The target is a putative BRCT domain protein from Botryosphaeriaceae, possibly a single domain of it, with the sequence: MPDQADQARAQSPLAGVILCCTSINAEQRNELAKWATEMGAAHKYDLTSDVTHLVVGHIDTHKYKYVAKERPDVKVVTPKWVAAVRESWLQGGETDVEKLEEEHRVPTFFDLRICITGFEELSQRKYLEDTVIAHGAFYQGDLTKAVTHLIVAVPTGKKYDFARQHKIKTVSLEWITDSIERRMTLDETLYDPILPREEPTK

The starting binder is a 115-residue nanobody (VHH): EVQLVESGGGLVQAGESLRLSCAASGSVGKIILMGWYRQPPGKQREGVAAIGMLGKKEYAESVKGRFAISKANAKNTVYLQMNSLRPEDTAVYYCKVFDTRGNYWGQGTQVTVSS

Numbering runs sequentially along each chain and follows no antibody scheme. The site is largely helical, including target Q124, Y127, H135 and the stretch from L173 to E181, with E121 in a loop. Binder I32 and L33 in CDR1 lie against target Y127, while F98 and T100 in CDR3 meet target L173. Salt bridges link binder K30 to target D178 and E181, and binder K96 to target E121. All structures and outcomes are computed, each effect being a change in a predicted interface score that no experiment has confirmed. Each variant is built on the baseline, the best design so far.

G26D/M53V is inferior to the starting design by the score. Binder M53 in CDR2 originally rests on target T177 and forms a backbone hydrogen bond to Y127, whereas binder G26 only grazes target K202. The variant cannot be placed reliably on the target. A shorter, branched valine may lack the reach of methionine, but this pair alone does not separate the substitutions.

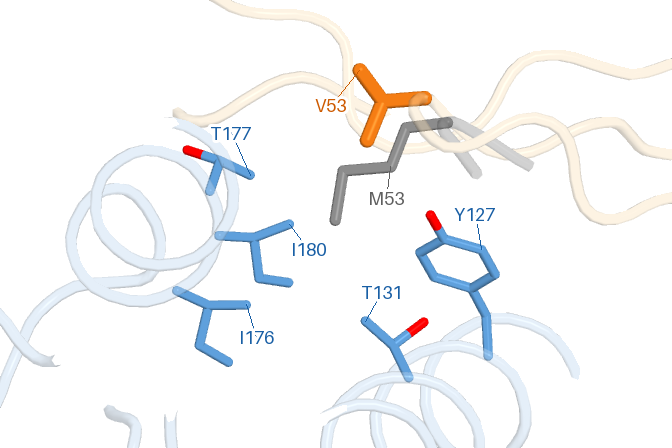
M53V near target Y127, T177 and I180, with the old side chain gray, the new one orange and target residues blue. Only one of the repeated predictions is pictured each time, with dashes for its possible hydrogen bonds; the text follows the consensus of the predictions, so the two can differ.

K30N/F98Y is predicted to bind far worse. Neutral asparagine cannot keep the salt bridges of binder K30, and tyrosine adds a hydroxyl to a ring that sits against target F119, Q124 and L173. Either could be costly, and no dependable arrangement of the complex emerges to distinguish them.

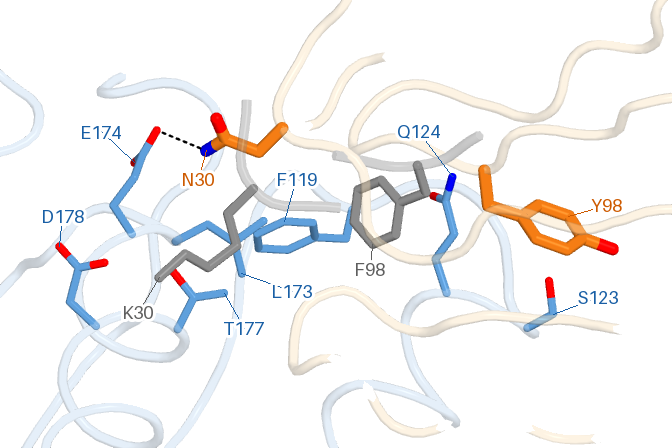
K30N/F98Y with target F119, Q124, L173, T177 and D178.

With F98L alone, the design is far inferior by the score. Its position on the target becomes uncertain. Leucine is still nonpolar, so the patch around target F119 and L173 seems to need the size or flat shape of a ring as well.

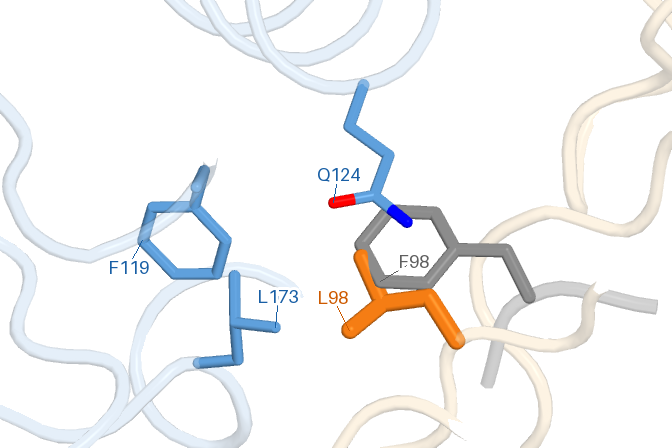
F98L beside target F119, Q124 and L173.

G26D by itself leaves the score essentially unchanged. The glancing contact with target K202 disappears, and the aspartate finds no lasting partner. This tolerance points to M53V as the likelier cause of the loss in G26D/M53V.

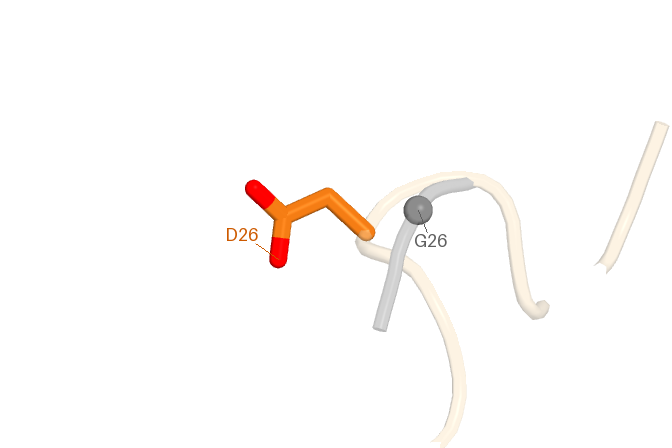
G26D, with no target residue near enough to draw.

Predicted binding is far worse for F98A. A methyl group presumably cannot span the surface that phenylalanine covers on target F119, Q124 and L173, and the model no longer settles on a binding mode.

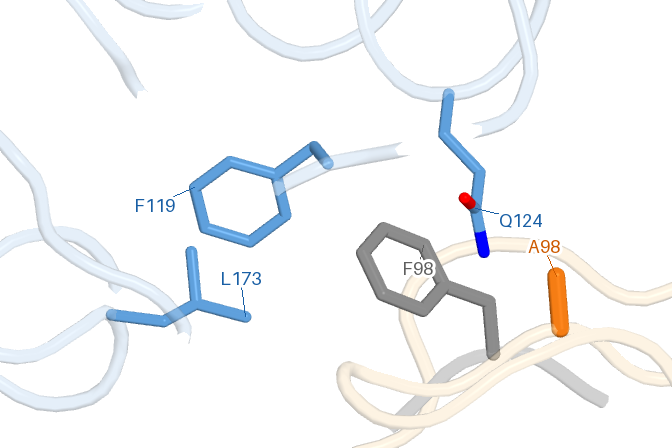
F98A facing target F119, Q124 and L173.

The pair F98L/R101T is far inferior by the score. Besides removing the ring, it replaces a binder arginine that pairs with target E199 and leans on P200. The resulting complex is poorly defined, but F98L alone does comparable damage, so little can be inferred about threonine.

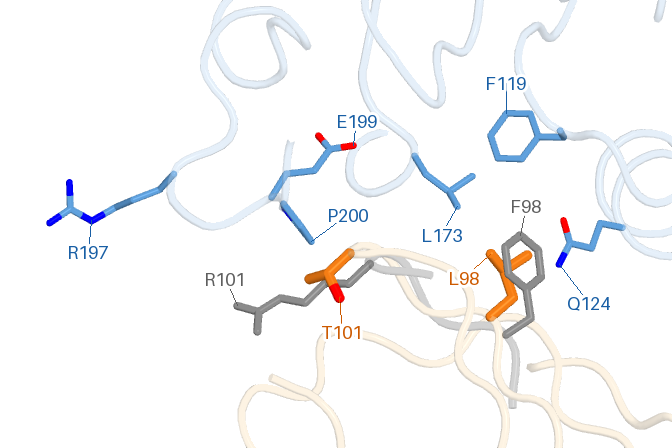
F98L/R101T with target F119, Q124, L173, E199 and P200.

For N103K, the prediction is much worse binding. Binder N103 hydrogen bonds to target Q124, and with lysine there the nanobody has no trustworthy placement. The short, neutral amide may offer a geometry that a long, charged side chain cannot reproduce.

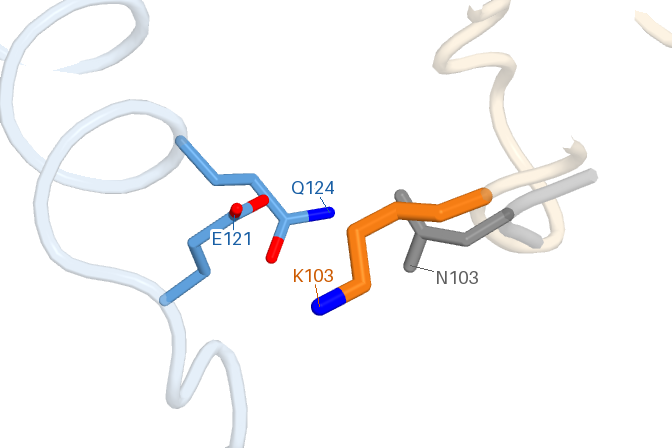
N103K near target E121 and Q124.

R101V scores about level with the baseline. The salt bridge to target E199 and the contact with P200 give way to a faint touch on R197, suggesting that the arginine's interactions contribute little overall.

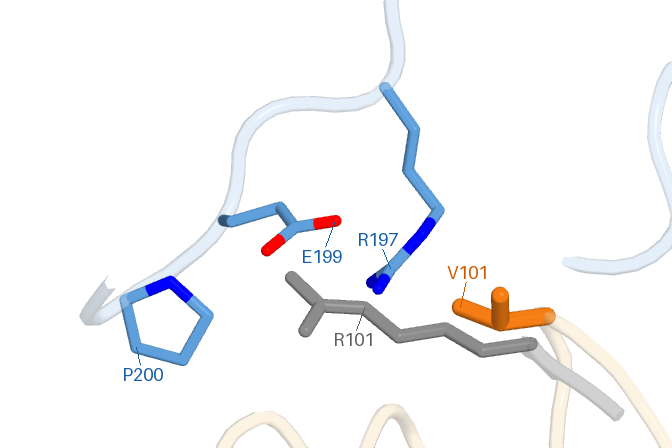
R101V alongside target R197, E199 and P200.

S27W makes no appreciable difference to predicted binding. Serine brushes target K202, and the much larger tryptophan holds no consistent contact. Hydrogen bonds appear elsewhere, from binder Y37 to target E121 and from binder T100 to target E174, without evident benefit. The starting design remains the baseline.

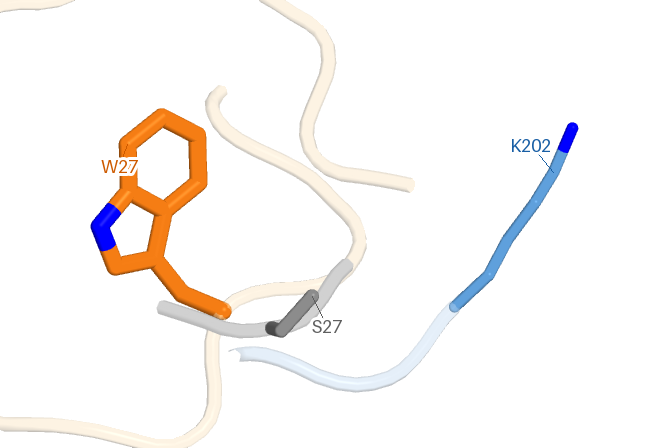
S27W and target K202.

M53F is superior by the score and becomes the baseline. Phenylalanine retains the backbone hydrogen bond to target Y127 and the contact with T177, and now also presses against Y127, T131 and I180. A broad, rigid ring probably covers this surface more fully than flexible methionine.

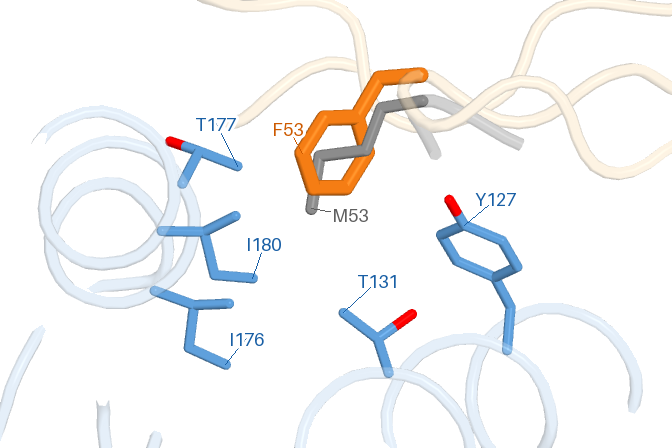
M53F among target Y127, T131, T177 and I180.

Adding L54E gives a design predicted to bind better, and it is carried forward with M53F. In the preceding baseline, leucine only skims target Y127, T131, H135 and I180. Glutamate hydrogen bonds to H135, so the gain plausibly comes from exchanging loose nonpolar contacts for a carboxylate that suits the histidine ring.

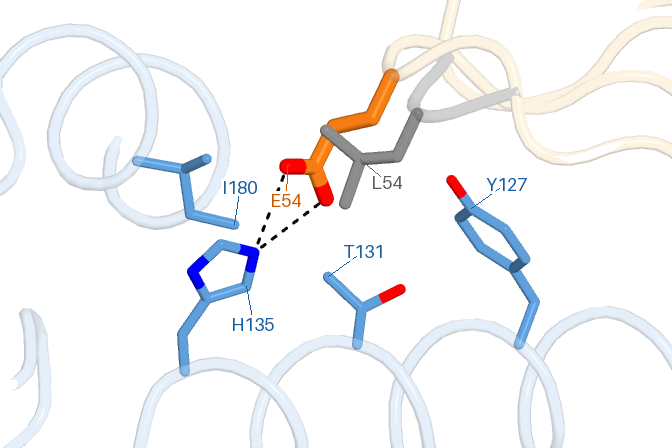
L54E with target Y127, T131, H135 and I180.

T100V is comparable to the baseline by the score and is not retained. Both residues lie against target L173 and E174. Valine gives up the hydrogen bond to E174, while a backbone hydrogen bond to target R197 appears. The similar shape and exchanged bonds may explain the even result.

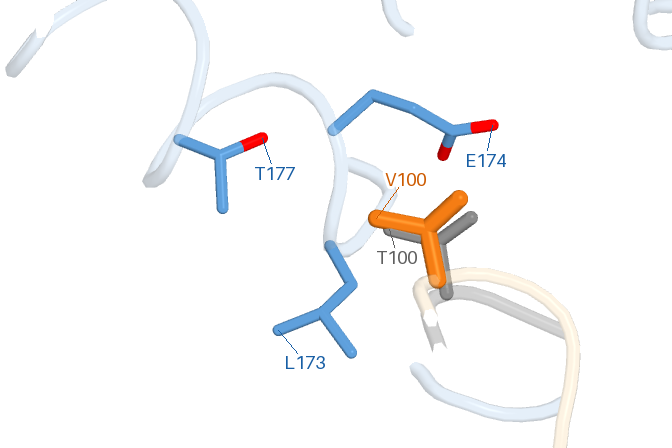
T100V next to target L173, E174 and T177.

F53S is predicted to bind far worse. Serine keeps the backbone hydrogen bond to target Y127 and adds a further hydrogen bond to that residue, but loses the packing against Y127, T131, T177 and I180. The polar contact apparently cannot replace the surface buried by the ring.

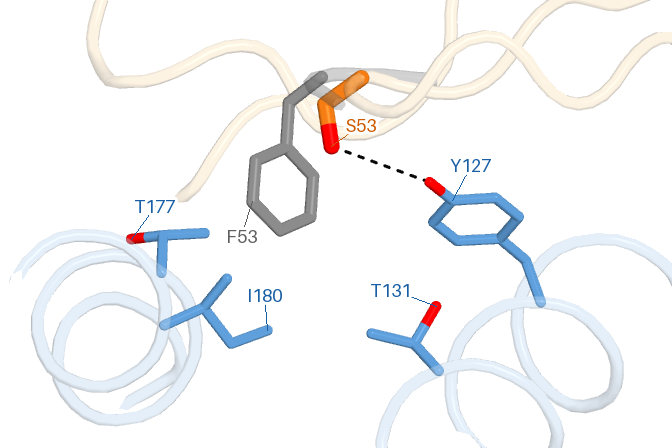
F53S near target Y127, T131, T177 and I180.

By the score, G52L is far inferior. Binder G52 makes only marginal contact with target Y127, and the leucine variant yields no convincing complex. A bulky nonpolar side chain may crowd the tyrosine or distort CDR2, though the contacts cannot establish this.

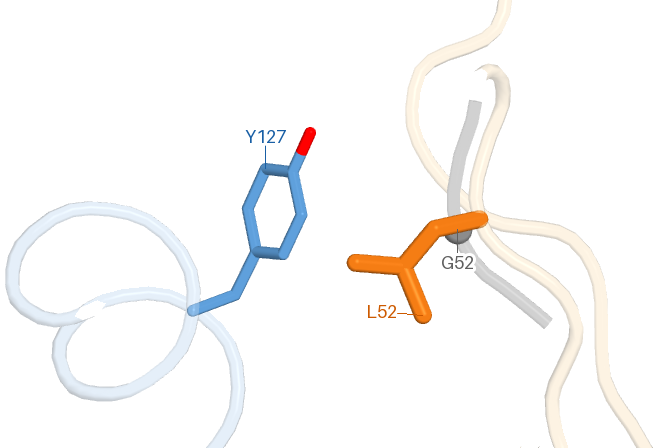
G52L beside target Y127.

G52D/F98W is predicted to bind better and becomes the baseline. Binder D52 lies against target Y127 and hydrogen bonds to it, which a leucine side chain cannot do. Binder W98 keeps target Q124 and L173, leaves F119, and extends to Y127 and L128. The neighbors adjust: binder L33 and F53 stop packing against target Y127, and F53 loses its backbone hydrogen bond there while reaching target E181. Both substitutions thus engage the same tyrosine, and neither can be credited separately.

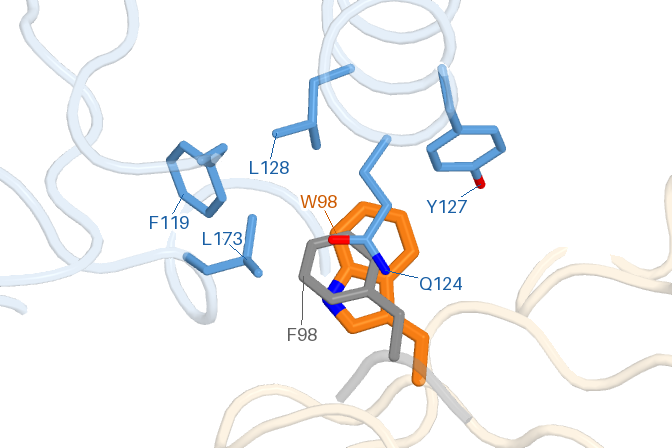
F98W among target F119, Q124, Y127, L128 and L173.

I32F/D52G is far inferior by the score, so the baseline stands. Binder F32 adds target L128 and T177 to the isoleucine's contacts with Y127 and L173, while restoring glycine removes the aspartate's hydrogen bond. Target Y127 regains contact with binder L33 but loses binder W98. The new ring may compete with the tryptophan, the aspartate may be missed, or both.

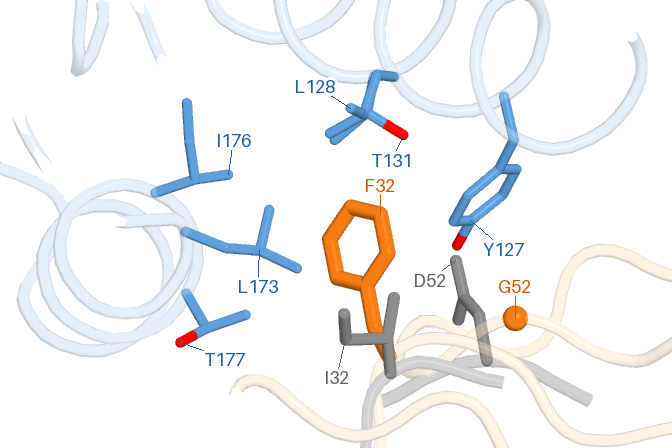
I32F/D52G with target Y127, L128, L173 and T177.

The best design overall carries G52D/M53F/L54E/F98W, has a confidently modelled interface and is predicted to bind far better than the start: EVQLVESGGGLVQAGESLRLSCAASGSVGKIILMGWYRQPPGKQREGVAAIDFEGKKEYAESVKGRFAISKANAKNTVYLQMNSLRPEDTAVYYCKVWDTRGNYWGQGTQVTVSS

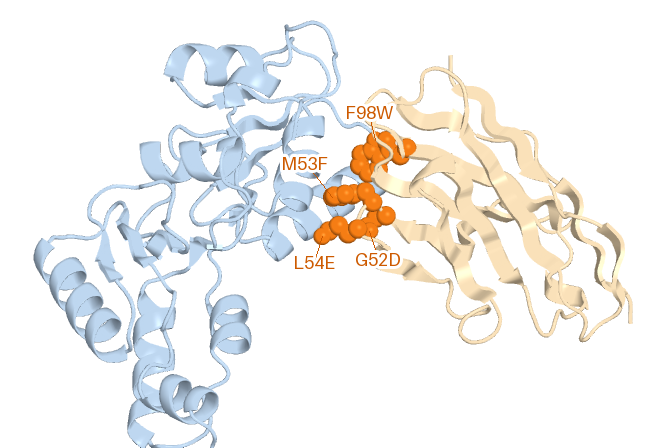
The whole final complex, with the target pale blue, the binder pale orange and side chains that differ from the start as orange spheres.

For this target, the predictions favor aromatic side chains at binder positions 53 and 98, surrounded by well-placed polar groups. F53 covers target T177, I180 and E181, and W98 covers target Q124, Y127, L128 and L173, the tryptophan being supported only in combination with binder D52. The favored hydrogen bonds run from binder D52, E54 and N103 to target Y127, H135 and Q124, respectively. Binder K30 and K96 supply positive charge to acidic partners and I32 adds nonpolar contact, although none is tested alone. Binder positions 26, 27, 100 and 101 tolerate the single substitutions tried, without gain. The predictions disfavor leucine or alanine at 98, serine and probably valine at 53, leucine at 52 and lysine at 103, as well as the combinations K30N/F98Y and I32F/D52G.